Designing a Minibinder Against Cas5d

A surface that mixes exposed hydrocarbon with charged groups poses a double problem: a binder must cover the nonpolar patches while finding partners for the polar atoms it takes out of water. This site on Cas5d, a CRISPR pre-crRNA endoribonuclease from Mannheimia succiniciproducens, presented methionine, valine and aromatic side chains among lysines and arginines. Every structure and binding outcome described here was computed rather than measured.

Target sequence: MANRIRLHIWGDYACFTRPEMKVERVSYDVITPSAARGILSAIHWKPAINWVIDKIYVLKPIRFESVRRNELGAKISESKVSGAMKRKSVADLYTVIEDDRQQRAATVLKDVAYVIEAHAVMTSKAGVDENTTKHIEMFKRRALKGQCFQQPCMGVREFPAHFALIDDNDPLPLSQLSESEFNRDLGWMLHDIDFEHGNTPHFFRAELKNGVIDVPPFYAEEVKR

Starting binder, 63 residues in three helices: DEEEEKKELLAVFSEILAALASDDGDYANLALAKVANMQNDDDTTLEQVEELFESFKRFYFGR

Modelled complex:
């Protein structure tokens, strides 16, 4: 049994928000490794594992659309969030959240589809008898049944991600990219944020090579902060 | 009791993350997915929930 997963994901819309855009939300050209981990984690995750994204297959042309989205007008204060957790109640926080919503412009992706190829690594929270094979099997069982603990999302919650497991013996879905679209410099993309070392975002130079993005390991030399 | 406190904290955290995910999707969605898994995992400890919450706060408010 391969110690990896391949998940076909698709959606009508996606927004993988570029962290530097402050006035209008603008999506990256494709799914980020961070967003891909979120989709996998919505199907199966435990503190004992982390998902590591190895490859992203882009199956549909990159197309943008301008929309208006409901968003919070201002950030909720840390004290309000901490207070809600301490009181174990969102009553006061919920009123602020609902009253502060406003429409904003966003540049989103339309009609997206990918294959996410990933593996799992064990964390320090793993028990002695835990291993990646068991977690891969649990993921595959849940994905085959269409089960998730939370609806997976294409970057933002209002854009659901649909999914289907690709069996190890099955071919990948065919790409709808034209030959002129198979090879493209996507520029610097967010890989992830290093929460253990100062909450610093880390970036990698993303390239489509024959419709595929090879995602470097997070701590590889080519991943820059 | 510790199990009841864990469940209450996860419920509140889930509601906070659901509201925030539309604004800062990648990390809030990842955290929300993790909370949903923890809600369905009897082996999750209160300490693990508190660690996830502190990690979220450092990301969301410390940048």
């Amino acid at each position: 049994m391969a110690n990896r997963i391949r998940l076909h994901i698709w959606g009508d819309y996606a927004c993988f928000t570029r962290p530097e855009m402050k006035v209008e939300r603008v999506s990256y050209d494709v799914i980020t490794p961070s967003a891909a981990r979120g989709i996998l984690s919505a199907i199966h995750w435990k503190p004992a594992i982390n998902w590591v994204i190895d490859k992203i297959y882009v199956l549909k042309p990159i197309r943008f659309e301008s929309v208006r989205r409901n968003e919070l007008g201002a950030k909720i204060s840390e004290s309000k969030v901490s207070g809600a957790m301490k009181r174990k109640s969102v009553a006061d926080l919920y009123t602020v959240i609902e009253d502060d919503r406003q429409q904003r412009a966003a540049t989103v992706l339309k009609d997206v589809a990918y294959v996410i190829e990933a593996h799992a690594v064990m964390t320090s929270k793993a028990g002695v008898d835990e291993n990646t094979t068991k977690h891969i099997e649990m993921f595959k069982r849940r994905a085959l049944k269409g089960q998730c603990f939370q609806q997976p999302c294409m970057g933002v919650r209002e854009f659901p991600a649909h999914f289907a497991l690709i069996d190890d013996n099955d071919p990948l879905p065919l790409s709808q990219l034209s030959e002129s679209e198979f090879n493209r410099d996507l520029g610097w993309m967010l890989h992830d944020i290093d929460f253990e070392h100062g909450n610093t975002p880390h970036f990698f130079r993303a390239e489509l090579k024959n419709g595929v993005i090879d995602v470097p390991p997070f701590y590889a030399e080519e991943v820059k902060r | 009791d510790e199990e009841e406190e864990k469940k209450e904290l996860l419920a509140v955290f889930s509601e906070i993350l659901a509201a925030l995910a539309s604004d800062d999707g990648d990390y809030a969605n990842l955290a929300l997915a993790k909370v949903a898994n923890m809600q369905n995992d009897d082996d999750t400890t209160l300490e693990q929930v508190e660690e996830l919450f502190e990690s979220f706060k450092r990301f969301y408010f410390g940048r």

Each candidate was made from the best design so far, the incumbent, and compared with it. All substitutions were in the binder.

1. The A36T change was predicted to be neutral for binding. In binder helix 2, Ala36 lay against the target's Phe149. The larger threonine kept that contact and also reached the target's Gln150, but brought no net advantage, so alanine stayed.

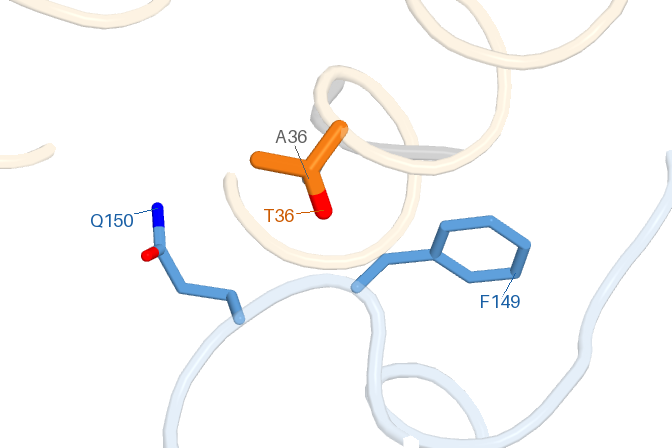
A36T is shown with the old side chain in gray, the new one in orange, and target residues Phe149 and Gln150 in blue. These views use one predicted model apiece and draw its polar contacts as dashes; the text follows the consensus of the predictions, so the two can differ.

2. In the N29D and A33G variant, predicted recognition of the target was far poorer than in the incumbent. In binder helix 2, Asn29 had hydrogen-bonded to the backbone of target Gly155, and Ala33 had rested on target Ser41 and Ala42. The candidate could not be placed reliably. Aspartate lacks asparagine's hydrogen-bond donor, while glycine removes a methyl group and destabilizes helices, so either could have been responsible.

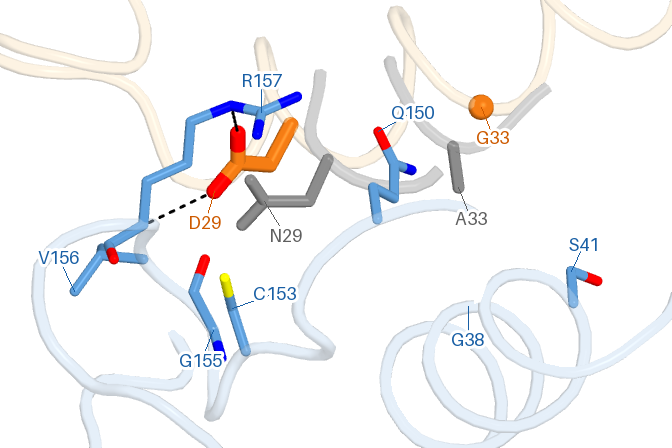
N29D and A33G are shown with target residues including Ser41, Gly155 and Arg157.

3. With Q48T swapped in, the design ended up a stronger predicted binder. Glutamine and threonine at this helix 3 position both touched target Pro47, and elsewhere binder Phe59 gained contact with target Asn199. These small differences did not clearly explain the gain. Q48T was carried forward.

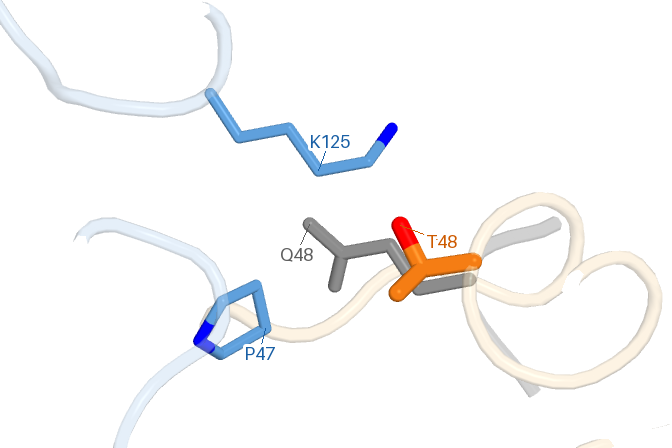
Q48T is shown with target Pro47 and Lys125.

4. Predicted affinity for the L30P variant went down. Leu30, in binder helix 2, had fitted against target Gly38 and Phe195, which proline only grazed. Proline's shorter reach and missing backbone NH probably cost both packing and helix regularity, and the incumbent stood.

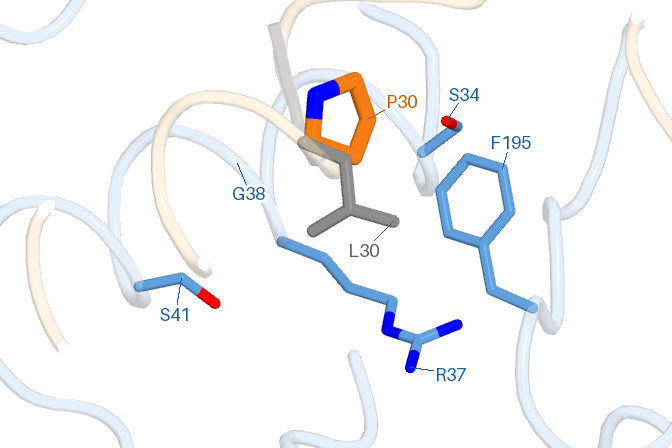
L30P is shown with target residues including Ser34, Gly38 and Phe195.

5. In short, N37Q was expected to bind worse. Asn37, in binder helix 2, had hydrogen-bonded to the target backbone at Ser41 and Trp45 while nestling against target Trp45 and Phe149. Glutamine kept only the Trp45 packing, and the binder shifted. One extra methylene apparently carried the amide out of register with its partners.

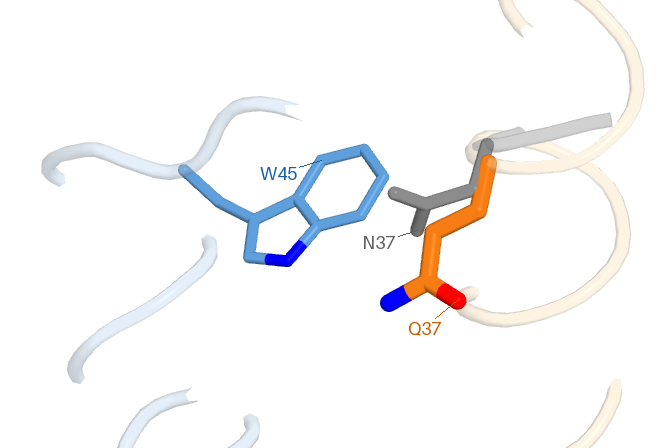
N37Q is shown beside target Trp45, with the old binder superimposed on the new pose.

6. For the E8R, A19E and L30E variant, the computed verdict was an improved binder. In binder helix 1, Arg8 retained contact with target Lys88, while Glu19 pressed against target Ile97, which alanine had scarcely reached, and formed a salt bridge with target Arg101. Binder Glu30 gave up target Phe195 but kept Gly38, adding a hydrogen bond to Ser34 and a salt bridge to Arg37. Pairing two target arginines with carboxylates plausibly helped, although no substitution was tested alone. All three were carried forward.

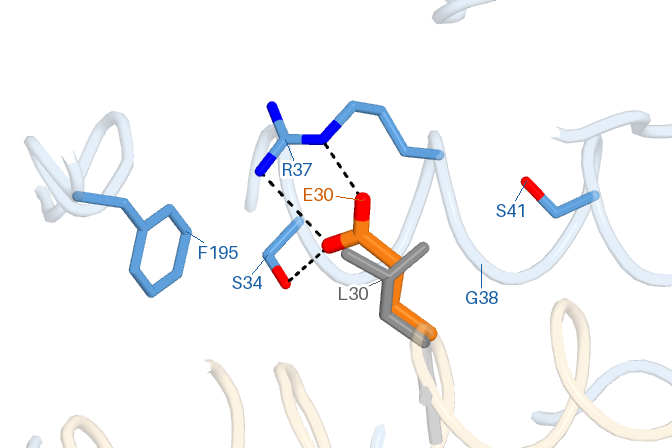
L30E is shown with target residues including Ser34, Arg37 and Gly38.

7. The N37H change was predicted to hurt binding severely. Histidine preserved asparagine's hydrogen bonds and packing and also touched target His44, so the local contacts did not explain the loss. Binder Glu30, however, lost its hydrogen bond to target Ser34 and its packing against Arg37, suggesting that the bulkier ring disturbed the seating of helix 2.

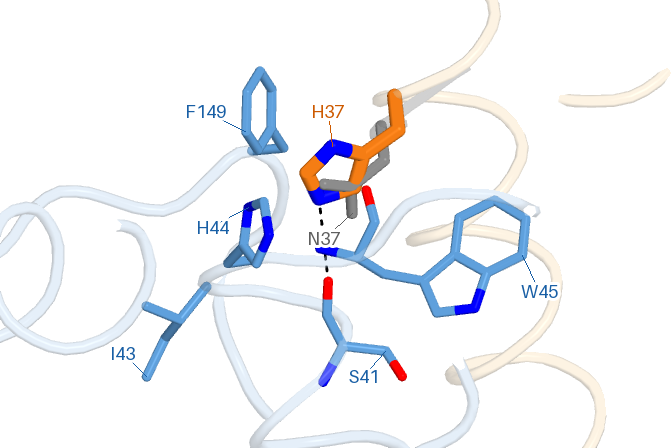
N37H is shown with target residues including Ser41, His44, Trp45 and Phe149.

8. In the D24Y and K57R variant, modelled recognition was about equal to the incumbent's. In the binder's first loop, Asp24 had brushed target Thr17, whereas tyrosine hydrogen-bonded to target Lys75. In binder helix 3, Arg57 traded lysine's hydrogen bond to target Ser82 for a salt bridge with Glu78. Hydrogen bonds lost elsewhere may have offset the gains, and neither substitution was kept.

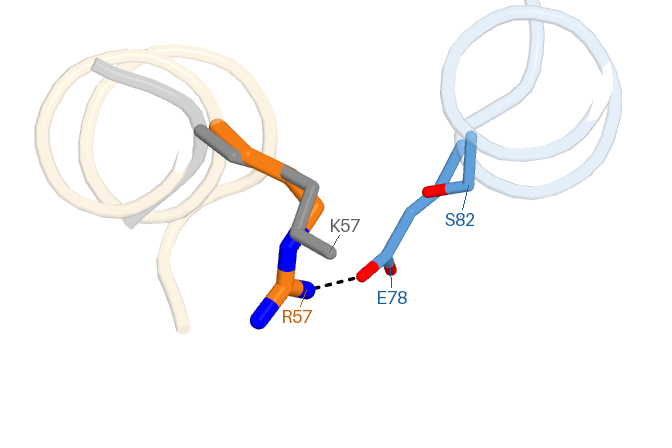
K57R is shown with target Glu78 and Ser82.

9. Introducing Q39E and F59I gave a stronger binder in the predictions. Position 39, in binder helix 2, made no lasting target contact before or after. In binder helix 3, Ile59 covered target Ile193 and Phe195, as phenylalanine had. A better hydrophobic fit or added negative charge facing a site rich in basic residues might have contributed, but the contacts did not settle the cause. Both substitutions entered the incumbent.

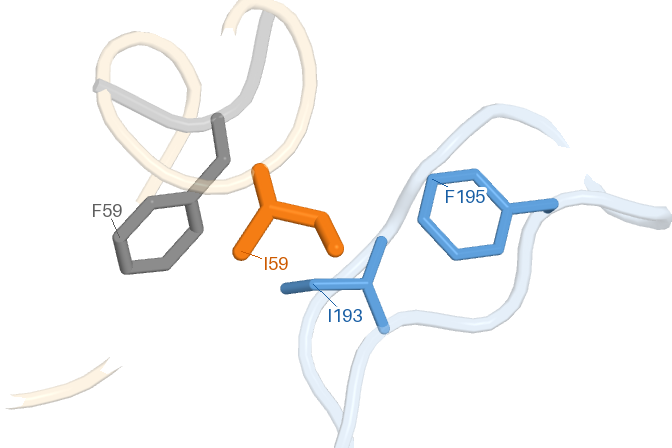
F59I is shown with target Ile193 and Phe195.

10. Predicted affinity for the K57S variant fell. Binder Lys57 had lain along target Glu78 and hydrogen-bonded to Ser82, whereas serine touched only target Met85. It was probably too short to reach the former partners. Helix 1 contacts also rearranged, and lysine was retained.

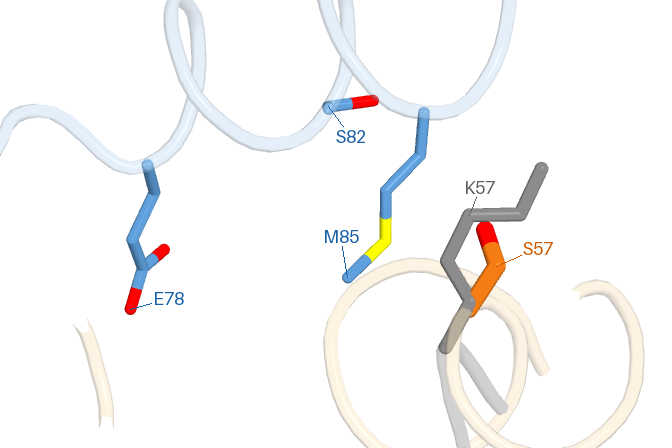
K57S is shown with target Glu78, Ser82 and Met85.

11. The prediction for V12A, N37Q and T48E together was, in brief, far worse binding. Val12, in binder helix 1, had sat among target Ala84, Met85 and Lys88, binder Asn37 had gripped the target backbone, and binder Thr48 had touched target Pro47. No dependable pose emerged. N37Q had already been unfavorable alone, and the other two substitutions may have compounded its effect.

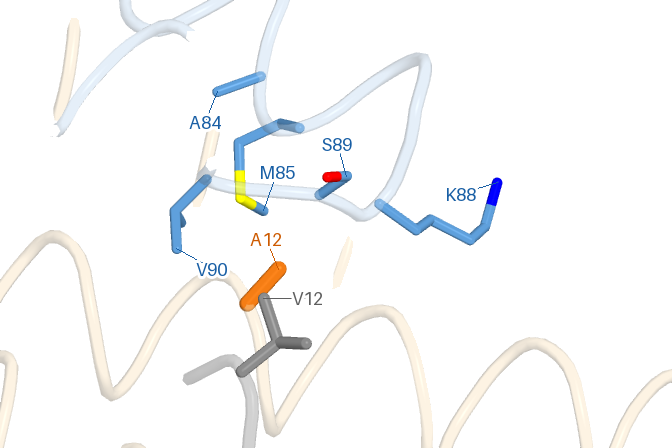
V12A is shown with target residues including Ala84, Met85 and Lys88.

12. For Y27S, A33Q and F53M, the computed verdict was an impaired binder. The binder's loop residue Tyr27 had engaged target Ser34 and Leu190, but serine merely skimmed Ser34. Binder Gln33 kept alanine's contacts and added target Gly38 and a hydrogen bond to the Gln151 backbone. In binder helix 3, Met53 kept target Met85 but lost Val81. Removing two aromatic rings may have outweighed the new bond, though glutamine could also have crowded its site.

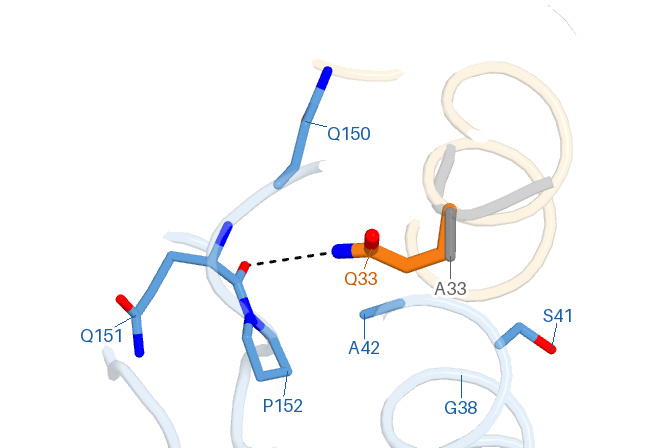
A33Q is shown with target residues including Gly38, Ser41, Ala42 and Gln151.

13. The E30D change was predicted to hurt binding. Binder Glu30 had bonded to target Ser34 and Arg37, while aspartate made only glancing contacts with target Arg37, Gly38 and Ser41. Since the charge was unchanged, the result suggested that the carboxylate needed glutamate's full reach.

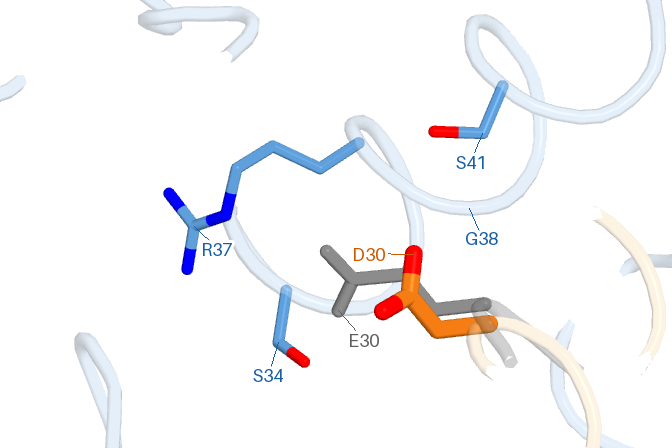
E30D is shown with target Ser34, Arg37, Gly38 and Ser41.

14. In the D23Q, E30L and F61E variant, predicted recognition was much poorer than in the incumbent. At the end of binder helix 1, Gln23 replaced a salt bridge to target Arg25 with hydrogen bonds to Arg25 and Ala74. Binder Leu30 regained target Phe195 but forfeited the polar bonds to Ser34 and Arg37. In binder helix 3, Glu61 lost phenylalanine's packing against target Ser77, Glu78 and Val81. The broken salt bridges were plausible causes, but the three effects could not be separated.

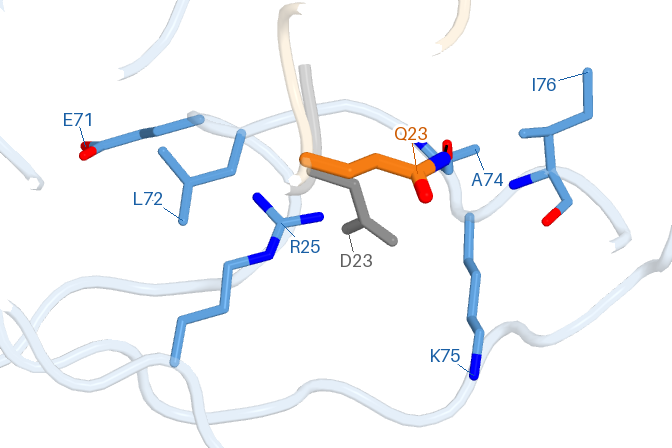
D23Q is shown with target residues including Arg25, Glu71, Ala74 and Lys75.

15. With F61K swapped in, the candidate was expected to bind much like the incumbent, which stayed in place. Lysine made no persistent target contact, so the ring's packing appeared dispensable. The binder also lost the Glu5 salt bridge to target Lys88 and the Leu9 contact with target Met85. Candidates 10 and 14 had shared those losses, which therefore seemed insufficient to explain their declines.

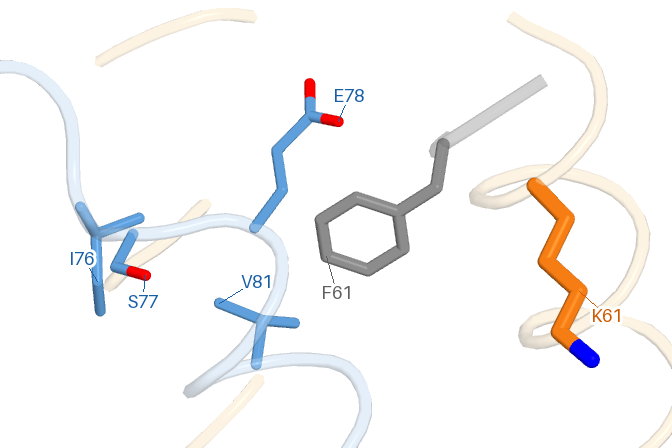
F61K is shown with target Ile76, Ser77, Glu78 and Val81.

16. Predicted affinity for the E15R, L32Q and K57F variant dropped. In binder helix 1, Arg15 lost glutamate's hydrogen bond to target Tyr94 but reached Ile97. In binder helix 2, Gln32 added a hydrogen bond to target Gln150, which leucine had only touched. Binder Phe57 left target Glu78 and Ser82 for Val81. Losing those partners echoed K57S, although no single substitution could be blamed.

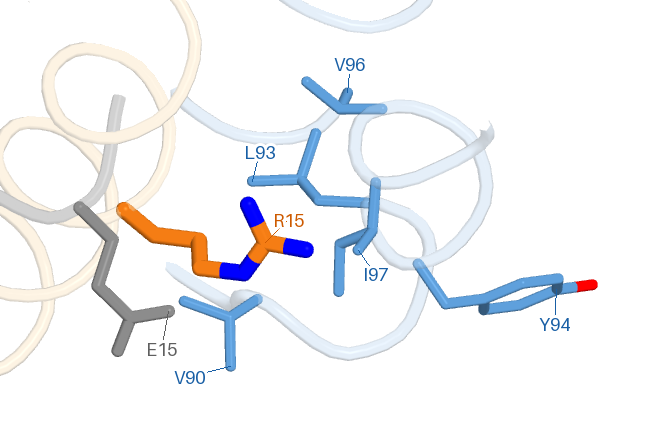
E15R is shown with target residues including Val90, Tyr94 and Ile97.

The best design overall was candidate 9, carrying E8R, A19E, L30E, Q39E, Q48T and F59I. It was predicted to bind far better than the starting design, and its interface was modelled with confidence.

Final sequence: DEEEEKKRLLAVFSEILAELASDDGDYANEALAKVANMENDDDTTLETVEELFESFKRIYFGR

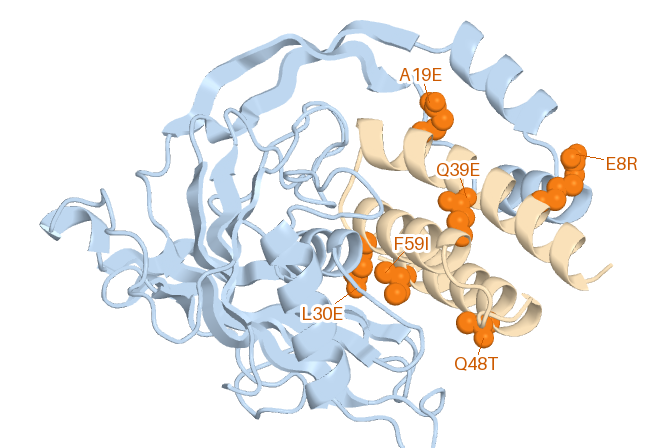
The final complex is shown with the target in pale blue, the binder in pale orange, and the substituted side chains as orange spheres.

Against this target, the predictions favored polar side chains of precise length in binder helix 2: Asn37 for the target backbone at Ser41 and Trp45, and Glu30 for target Ser34 and Arg37. In binder helix 3, they preferred threonine to glutamine at 48 and a long, basic side chain at 57. Support for binder Glu19 and Asp23 opposite target arginines, and for binder Tyr27, Asn29 and Ala33, came only from contacts and combined substitutions. Nonpolar residues completed the modelled interface, with binder Val12, Ile16 and Phe53 around target Met85, and binder Ile59 on target Ile193 and Phe195.

Binder positions 36 and 61 tolerated the changes tried. The predictions argued against proline or aspartate at 30, glutamine or histidine at 37, and serine at 57. Even a substitution that preserved the functional group was disfavored when it moved that group away from its partner.